Biochemist: How does a nanobody grip a surface where charged side chains, which are costly to take out of water, lie beside hydrophobic ones? Our target is a multi-ubiquitin domain-containing protein from Gammaproteobacteria.

The target sequence: MQHEHGNKGQGAEHQPETKHIIVNARQKPFDGDRITYQQVVALAFPGDDNPEIIYTVSFVGPNILDGTLAEGQSVAIRNGMKFDVKKTNRS

The starting nanobody: QLQLVESGGGLVQAGGSMRLSCAASGSISFMTIGWHRQAPGKQRELVAAIFAGYTKYDDSVKGRFTISRDNTKNTVYLQMNSLKVEDTAVYYCARFRFLFDDDGSYWGQGTQVTVSS

Structure prediction before any mutation:
């Protein structure tokens, strides 16, 4: 971990780096450099707690290859990244 | 700049309950906010965190502690039930920037929780 980044003292390291991403066609603000599977699902389906639902998370962004995000994983955030979250039943 | 202020700590008997508050100086609706604690002679450890409707708890407090958020007051709460002597610690509210090389967390001054047997 790069504590203080060596060029500490500027306001940039303490400013929120609010990104704007798209989750299921809706623009969402997010505070952070990375987003987890669970955070994306929470943005897509707030308050959903049905354990029979399996979430499939895919993403695409400017100048990056398409990808998927599995439980326990995270991905670096860029402005304009799009996430598609689908529900399926386990059985 | 975001400021976080903890309150609600104190002395409580084992088996009792206590509620901690973390008041933010601005909107926290798009942030991950949570609690760490540090017991005497131990490393600081995660207790609980909340982002939108998603909550995460350390296994040692799951089922006993509940984290919640009131966006109209920009405040995060930690309801602590069935307290044990082992829960004695200074509790810190923090902003979690999450993951890796940039530890952009903001920390409060902490509030002491003491659980007596």
């Amino acid at each position: 971990m790069q504590h203080e980044h060596g060029n500490k003292g500027q306001g940039a390291e303490h400013q929120p780096e609010t990104k704007h991403i798209i989750v299921n066609a809706r623009q969402k603000p997010f505070d952070g450099d990375r987003i987890t599977y669970q955070q994306v699902v929470a943005l897509a389906f707030p308050g959903d707690d049905n354990p029979e639902i399996i979430y499939t998370v895919s993403f695409v962004g400017p100048n990056i290859l398409d990808g998927t995000l599995a439980e326990g994983q995270s991905v670096a955030i860029r402005n304009g990244m799009k996430f598609d979250v689908k529900k399926t039943n386990r059985s | 700049q975001l400021q976080l202020v903890e309150s609600g700590g104190g002395l409580v008997q084992a088996g009792g309950s206590m509620r901690l508050s973390c008041a933010a100086s601005g909107s926290i609706s798009f942030m991950t906010i949570g609690w760490h604690r540090q017991a005497p002679g131990k490393q600081r450890e995660l207790v609980a965190a909340i982002f939108a409707g998603y909550t995460k708890y350390d296994d040692s407090v799951k089922g006993r502690f509940t984290i919640s958020r009131d966006n109209t007051k920009n405040t995060v709460y930690l309801q602590m039930n069935s307290l044990k002597v082992e829960d004695t610690a200074v509790y810190y509210c923090a902003r979690f920037r999450f993951l890796f090389d940039d530890d952009g967390s903001y920390w409060g001054q902490g509030t002491q929780v003491t659980v007596s047997s």

Structural biologist: It generally has to cover the hydrophobic groups and find partners for buried charges. All structures and binding outcomes here are computed, not measured. Numbering runs sequentially along each chain, without an antibody scheme.

Biochemist: Does the binder hold more tightly with F to Y at position 51, Y to P at 54 and D to Y at 101?

Structural biologist: No, predicted binding is weaker. In CDR2, F51 originally rests against target F30, Q39 and L43, and Y54 against target Q38; D101 in CDR3 has no steady partner. The mutant cannot be placed reliably, perhaps because that CDR2 packing is disturbed.

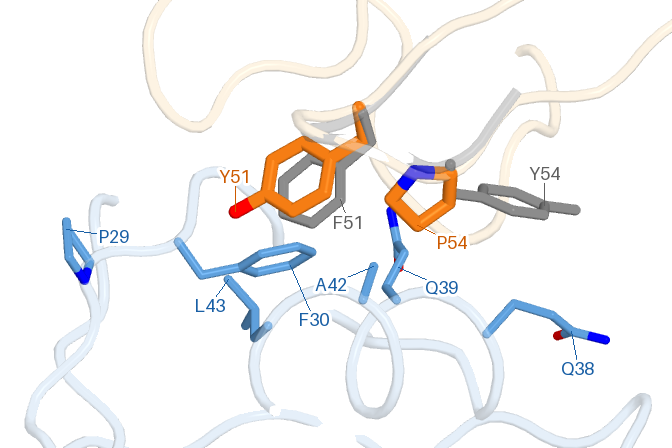
F to Y at 51 and Y to P at 54 on the earlier pose, with old side chains gray, new ones orange, and target residues including F30, Q38, Q39 and L43 blue. These views use one predicted model apiece and draw its polar contacts as dashes; the text counts only contacts that most of the models share.

Biochemist: Does T to L at position 32 leave binding intact?

Structural biologist: No, it impairs modelled binding. T32 in CDR1 hydrogen-bonds to target Q39. Leucine is bulkier and lacks the hydroxyl, which may explain why no convincing pose emerges.

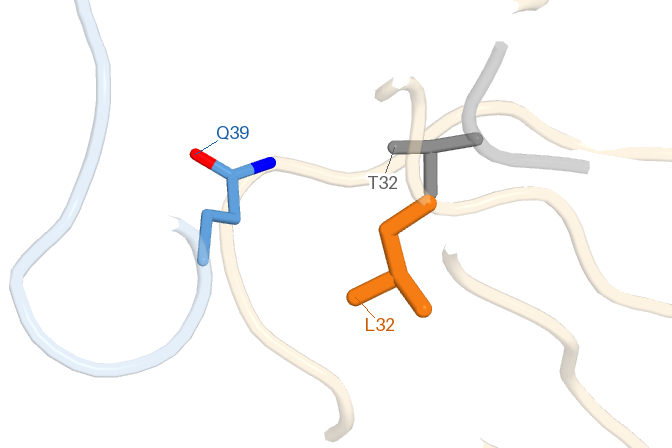
T to L at 32, beside target Q39.

Biochemist: What follows from Y to F at position 106?

Structural biologist: Essentially unaltered predicted binding. Neither ring at this CDR3 position contacts the target steadily, so the hydroxyl seems dispensable here. The starting design remains the current lead.

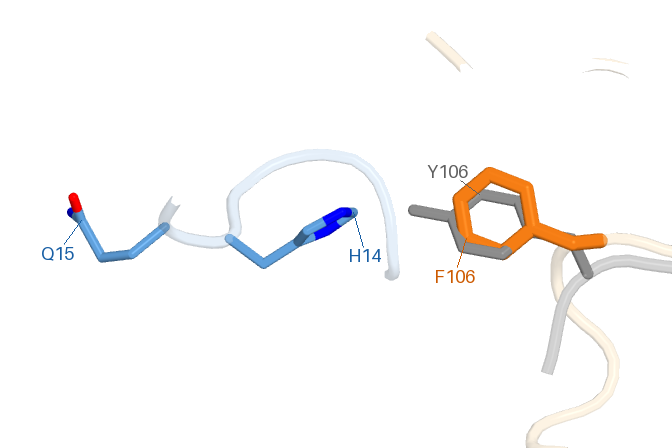
Y to F at 106, with target H14 and Q15.

Biochemist: Is binding better after F to Q at position 30, R to T at 97 and D to S at 102?

Structural biologist: It is predicted to be worse. Binder F30 in CDR1 lies against target T18, P29 and D31, bonding backbone to backbone with D31. R97 in CDR3 forms salt bridges with target E17, D31 and D33, while D102 has no stable contact. With no dependable mutant pose, I cannot divide the blame.

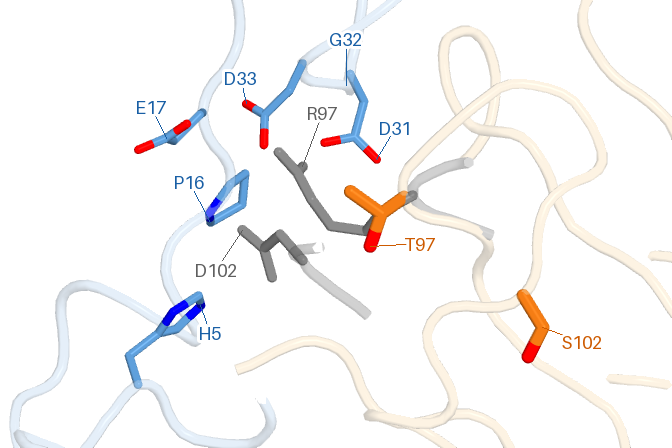
R to T at 97 and D to S at 102 on the earlier pose, with target E17, D31 and D33.

Biochemist: Do F to R at position 30, R to H at 95 and R to N at 97 gain affinity?

Structural biologist: No, computed affinity falls, and placement is uncertain. Binder F30 and R97 go again, along with CDR3's R95, which pairs with target D31. Mostly neutral histidine would probably sustain that salt bridge poorly.

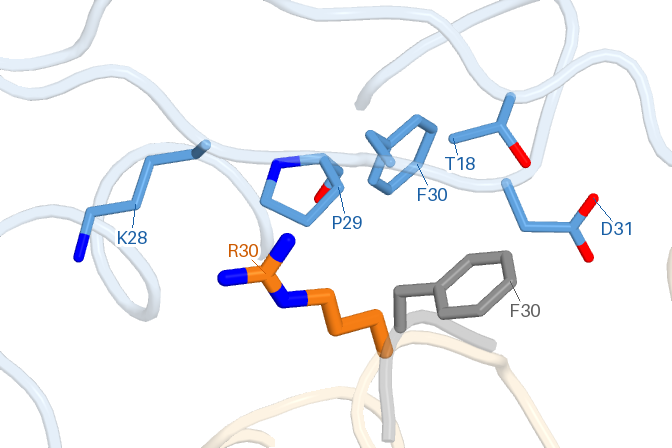
F to R at 30 on the earlier pose, near target T18, P29 and D31.

Biochemist: Is the binder improved by M to S at position 31, R to L at 97 and F to D at 98?

Structural biologist: It appears so, by a large predicted margin, and this mutant becomes the current lead. In CDR1, M31 leaned on target D31; S31 hydrogen-bonds to it. L97 trades arginine's salt bridges for packing against target P16 and D33 and backbone hydrogen bonds with D33 and R34. F98 touched target T36, whereas D98 forms a salt bridge with target R34.

The pose shifts: binder F100 reaches target T36 and G72, binder F30 leaves target T18, and R95 exchanges its salt bridge for contact with target P16. Backbone pairing may be worth more here than the old charge pairs, though no replacement earns the credit alone.

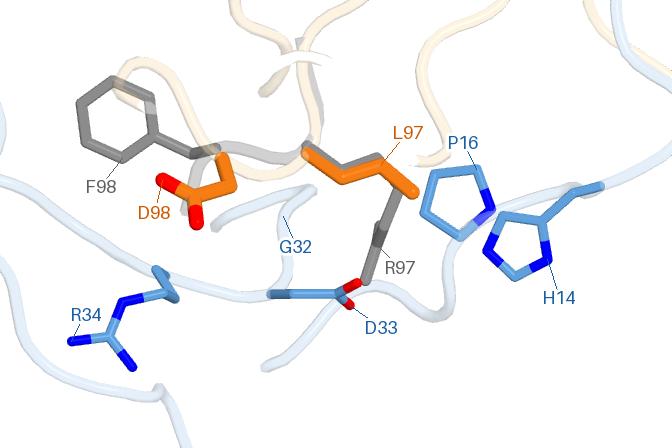
R to L at 97 and F to D at 98, with the old binder laid onto the new pose near target P16, D33 and R34.

Biochemist: Does a mutant with F to I at position 51, S to R at 105 and Y to L at 106 bind more tightly than this lead?

Structural biologist: No, modelled binding is far weaker, with no trustworthy pose. S105 in CDR3 has no steady partner, but the lead's Y106 now meets target G11, A12 and H14, and F51 covers target F30 and L43. Branched side chains may fit poorly where those flat rings lie.

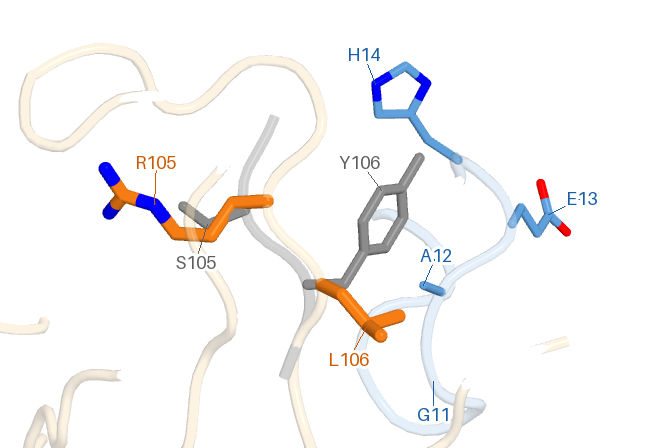
Y to L at 106 and S to R at 105 on the earlier pose, with target G11 through H14.

Biochemist: Does binding survive F to Y at position 30, T to E at 32 and L to G at 99?

Structural biologist: No, it is predicted to suffer badly, and the pose is unresolved. Binder F30 sits against target P29, F30 and D31, while L99 in CDR3 only grazes target T36 and Q39. Glutamate may disrupt T32's bond to target Q39, and glycine may loosen CDR3.

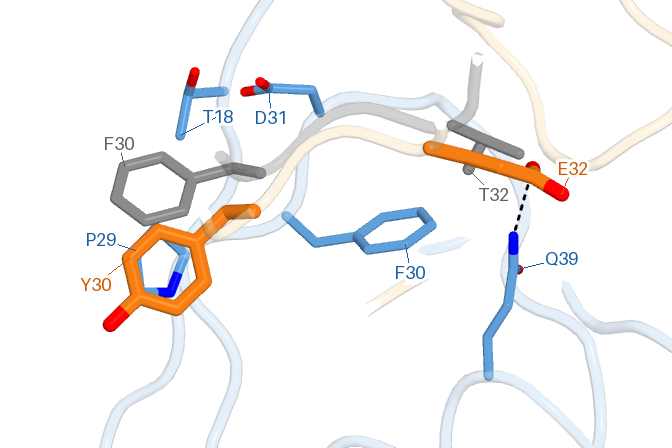
F to Y at 30 and T to E at 32, with target P29, D31 and Q39.

Biochemist: And the consequence of F to Y at position 30, D to G at 98 and D to S at 102?

Structural biologist: Greatly reduced predicted binding, without a credible pose. Glycine cannot supply D98's salt bridge to target R34, a plausible cause, although the other replacements could contribute.

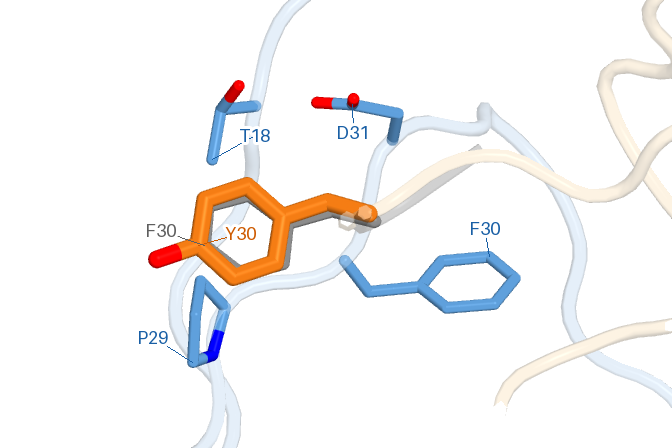
F to Y at 30, near target T18, P29, F30 and D31.

Biochemist: Is binding better after F to Y at position 30, S to A at 31 and D to S at 98?

Structural biologist: It is computed to be much worse. The mutant has no reliable placement, possibly because it lacks both the hydroxyl that bonds to target D31 and the charge that pairs with target R34.

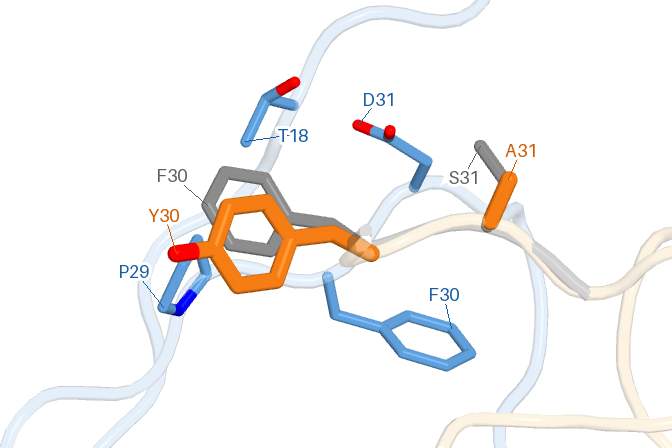
F to Y at 30 and S to A at 31 on the earlier pose, near target P29 and D31.

Biochemist: Do F to D at position 30, Y to S at 54 and R to W at 95 raise affinity?

Structural biologist: No, expected affinity drops sharply. The rings against target P29 and Q38 disappear, as does the arginine that hydrogen-bonds to target Q15. Aspartate might also repel target D31, but there is no firm pose to check.

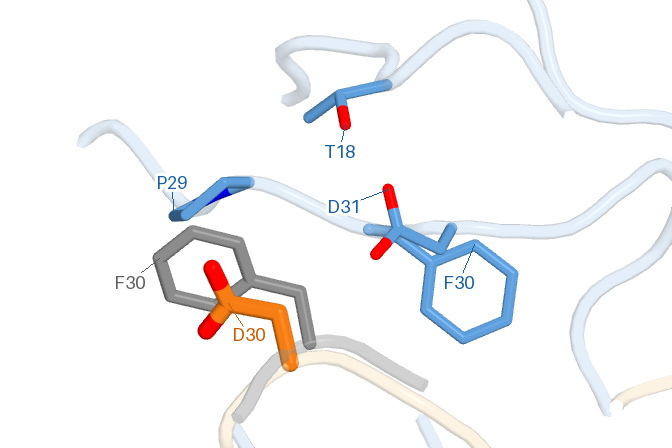
F to D at 30 on the earlier pose, near target P29 and D31.

Biochemist: Is the lead improved by F to R at position 30, Y to R at 54 and D to N at 98?

Structural biologist: Apparently not; predicted binding worsens greatly, leaving no clear pose. Flexible cations probably substitute poorly for the rings against target P29 and Q38, and asparagine has no charge to offer target R34.

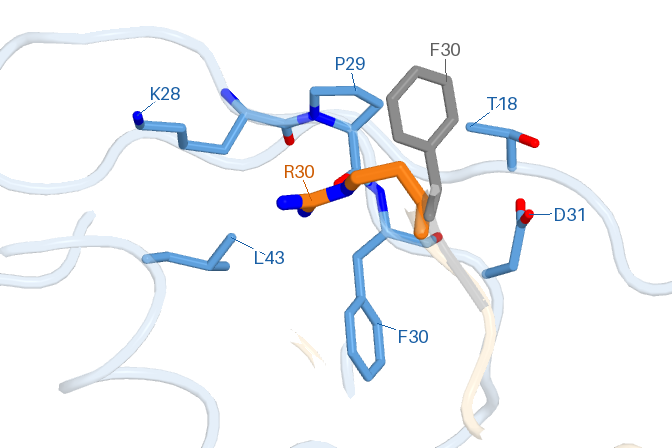
F to R at 30 on the earlier pose, near target K28, P29 and D31.

Biochemist: Is binding tighter with S to A at position 31, T to E at 32 and L to R at 97?

Structural biologist: No, it is modelled as far weaker. The hydroxyls serving target D31 and Q39 are gone, and restoring arginine might upset the backbone pairing with target D33 and R34. The mutant's position is too uncertain to tell.

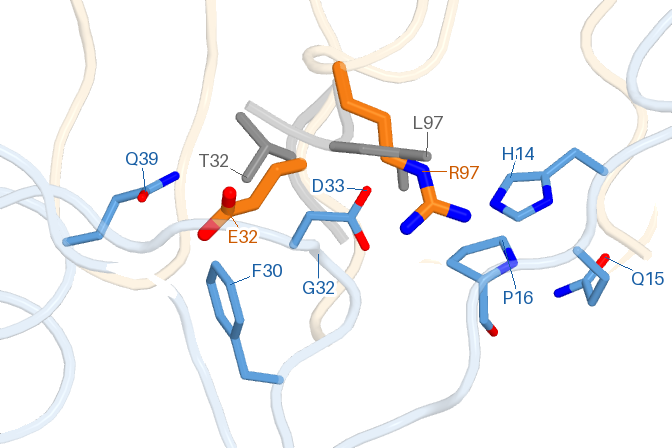
L to R at 97 and T to E at 32 on the earlier pose, with target P16, D33 and Q39.

Biochemist: Does F to Y at position 30 alone leave binding intact?

Structural biologist: Yes, essentially untouched in the prediction, so the lead keeps phenylalanine. Despite a shifted pose, Y30 still meets target P29 and F30 and keeps the backbone bond to D31. That suggests the earlier mutants carrying Y30 suffer mainly from their other replacements.

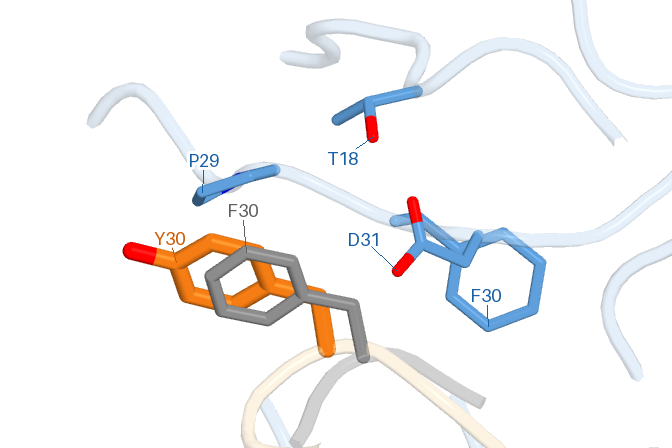
F to Y at 30, beside target P29, F30 and D31.

Biochemist: What does I to M at position 33 do?

Structural biologist: Computed binding is about the same, and the lead stays. Neither side chain at this CDR1 position engages the target consistently, which may explain the tolerance.

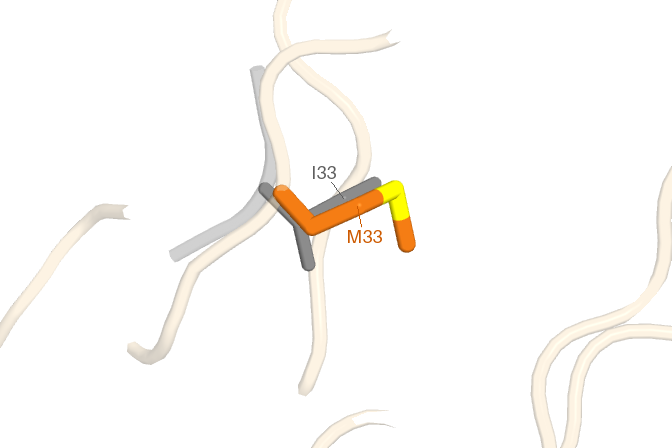
I to M at 33, with no target residue close enough to draw.

Biochemist: Is binding better after D to S at position 102 alone?

Structural biologist: Better, yes, as modelled, and this becomes the current lead. Neither residue has a steady target contact, so the cause seems indirect. Elsewhere, S31 gains packing against target D31, R95 regains its salt bridge there, and S105 makes a backbone bond with target G9. Binder F30, L97 and Y106 lose contact with target F30, P16 and G11, respectively. Since Y30 and S102 are each tolerated, D to G at 98 probably explains the earlier loss when all three are combined.

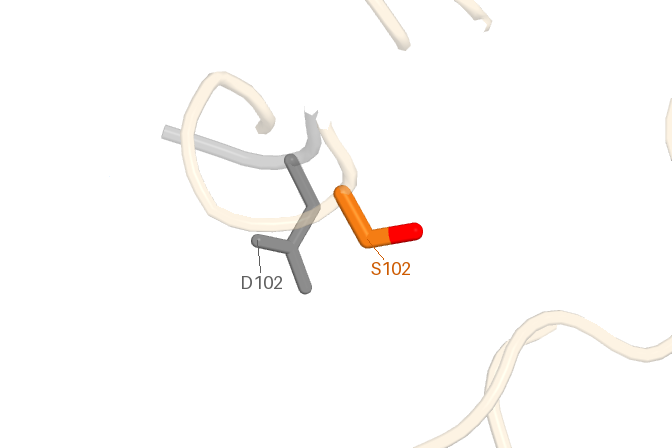
D to S at 102, with no target residue near enough to show.

Biochemist: Is that binder improved by F to Y at position 30, T to A at 32 and L to G at 99?

Structural biologist: It appears not; predicted binding is far worse. Y30 keeps the backbone bond to target D31, but A32 merely brushes target Q39, where threonine made a hydrogen bond. G99, like leucine, makes only glancing contact. S31's packing and R95's salt bridge with target D31 vanish, as does L97's packing against target D33. I suspect the missing hydroxyl, a looser CDR3, or both.

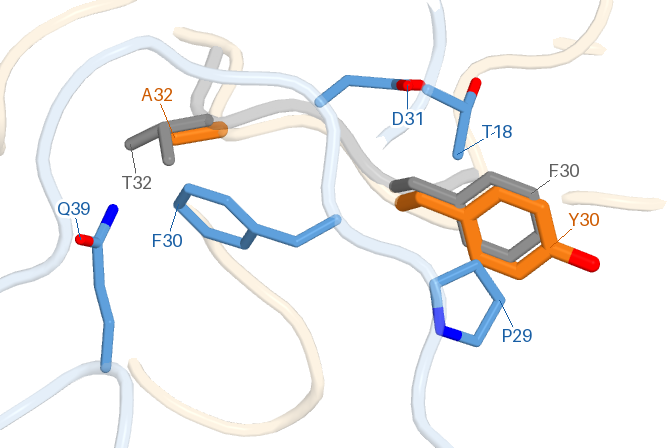
F to Y at 30 and T to A at 32, with target P29, D31 and Q39.

Biochemist: Which design comes out best overall?

Structural biologist: The one carrying M to S at 31, R to L at 97, F to D at 98 and D to S at 102. It is predicted to bind far better than the start, with a confidently modelled interface.

Its sequence: QLQLVESGGGLVQAGGSMRLSCAASGSISFSTIGWHRQAPGKQRELVAAIFAGYTKYDDSVKGRFTISRDNTKNTVYLQMNSLKVEDTAVYYCARFLDLFDSDGSYWGQGTQVTVSS

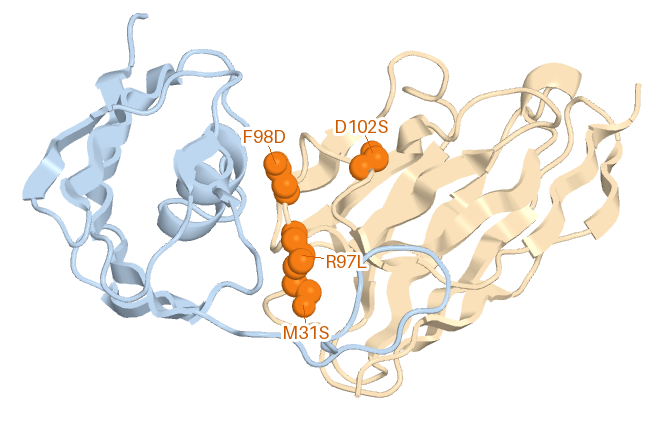
The final complex, with the target pale blue, the binder pale orange and side chains that differ from the start as orange spheres.

Biochemist: So what does this target want from a binder?

Structural biologist: In CDR1, the predictions favor phenylalanine or tyrosine at 30 against target P29, and small hydroxyl side chains at 31 and 32 for target D31 and Q39. In CDR2, they favor aromatics at 51 and 54 over target F30, Q38, Q39 and L43. In CDR3, they favor arginine at 95 for target D31, leucine at 97 with its backbone paired to target D33 and R34, aspartate at 98 beside R34, and serine over aspartate at 102. Binder F100 covers target T36 and G72 through S74, while Y106 and framework W107 hold the target's N-terminal loop.

Avoid leucine at 32, and be wary of removing the CDR1 hydroxyls, the contacting rings or the charge at 98, though those warnings rest mostly on combined replacements.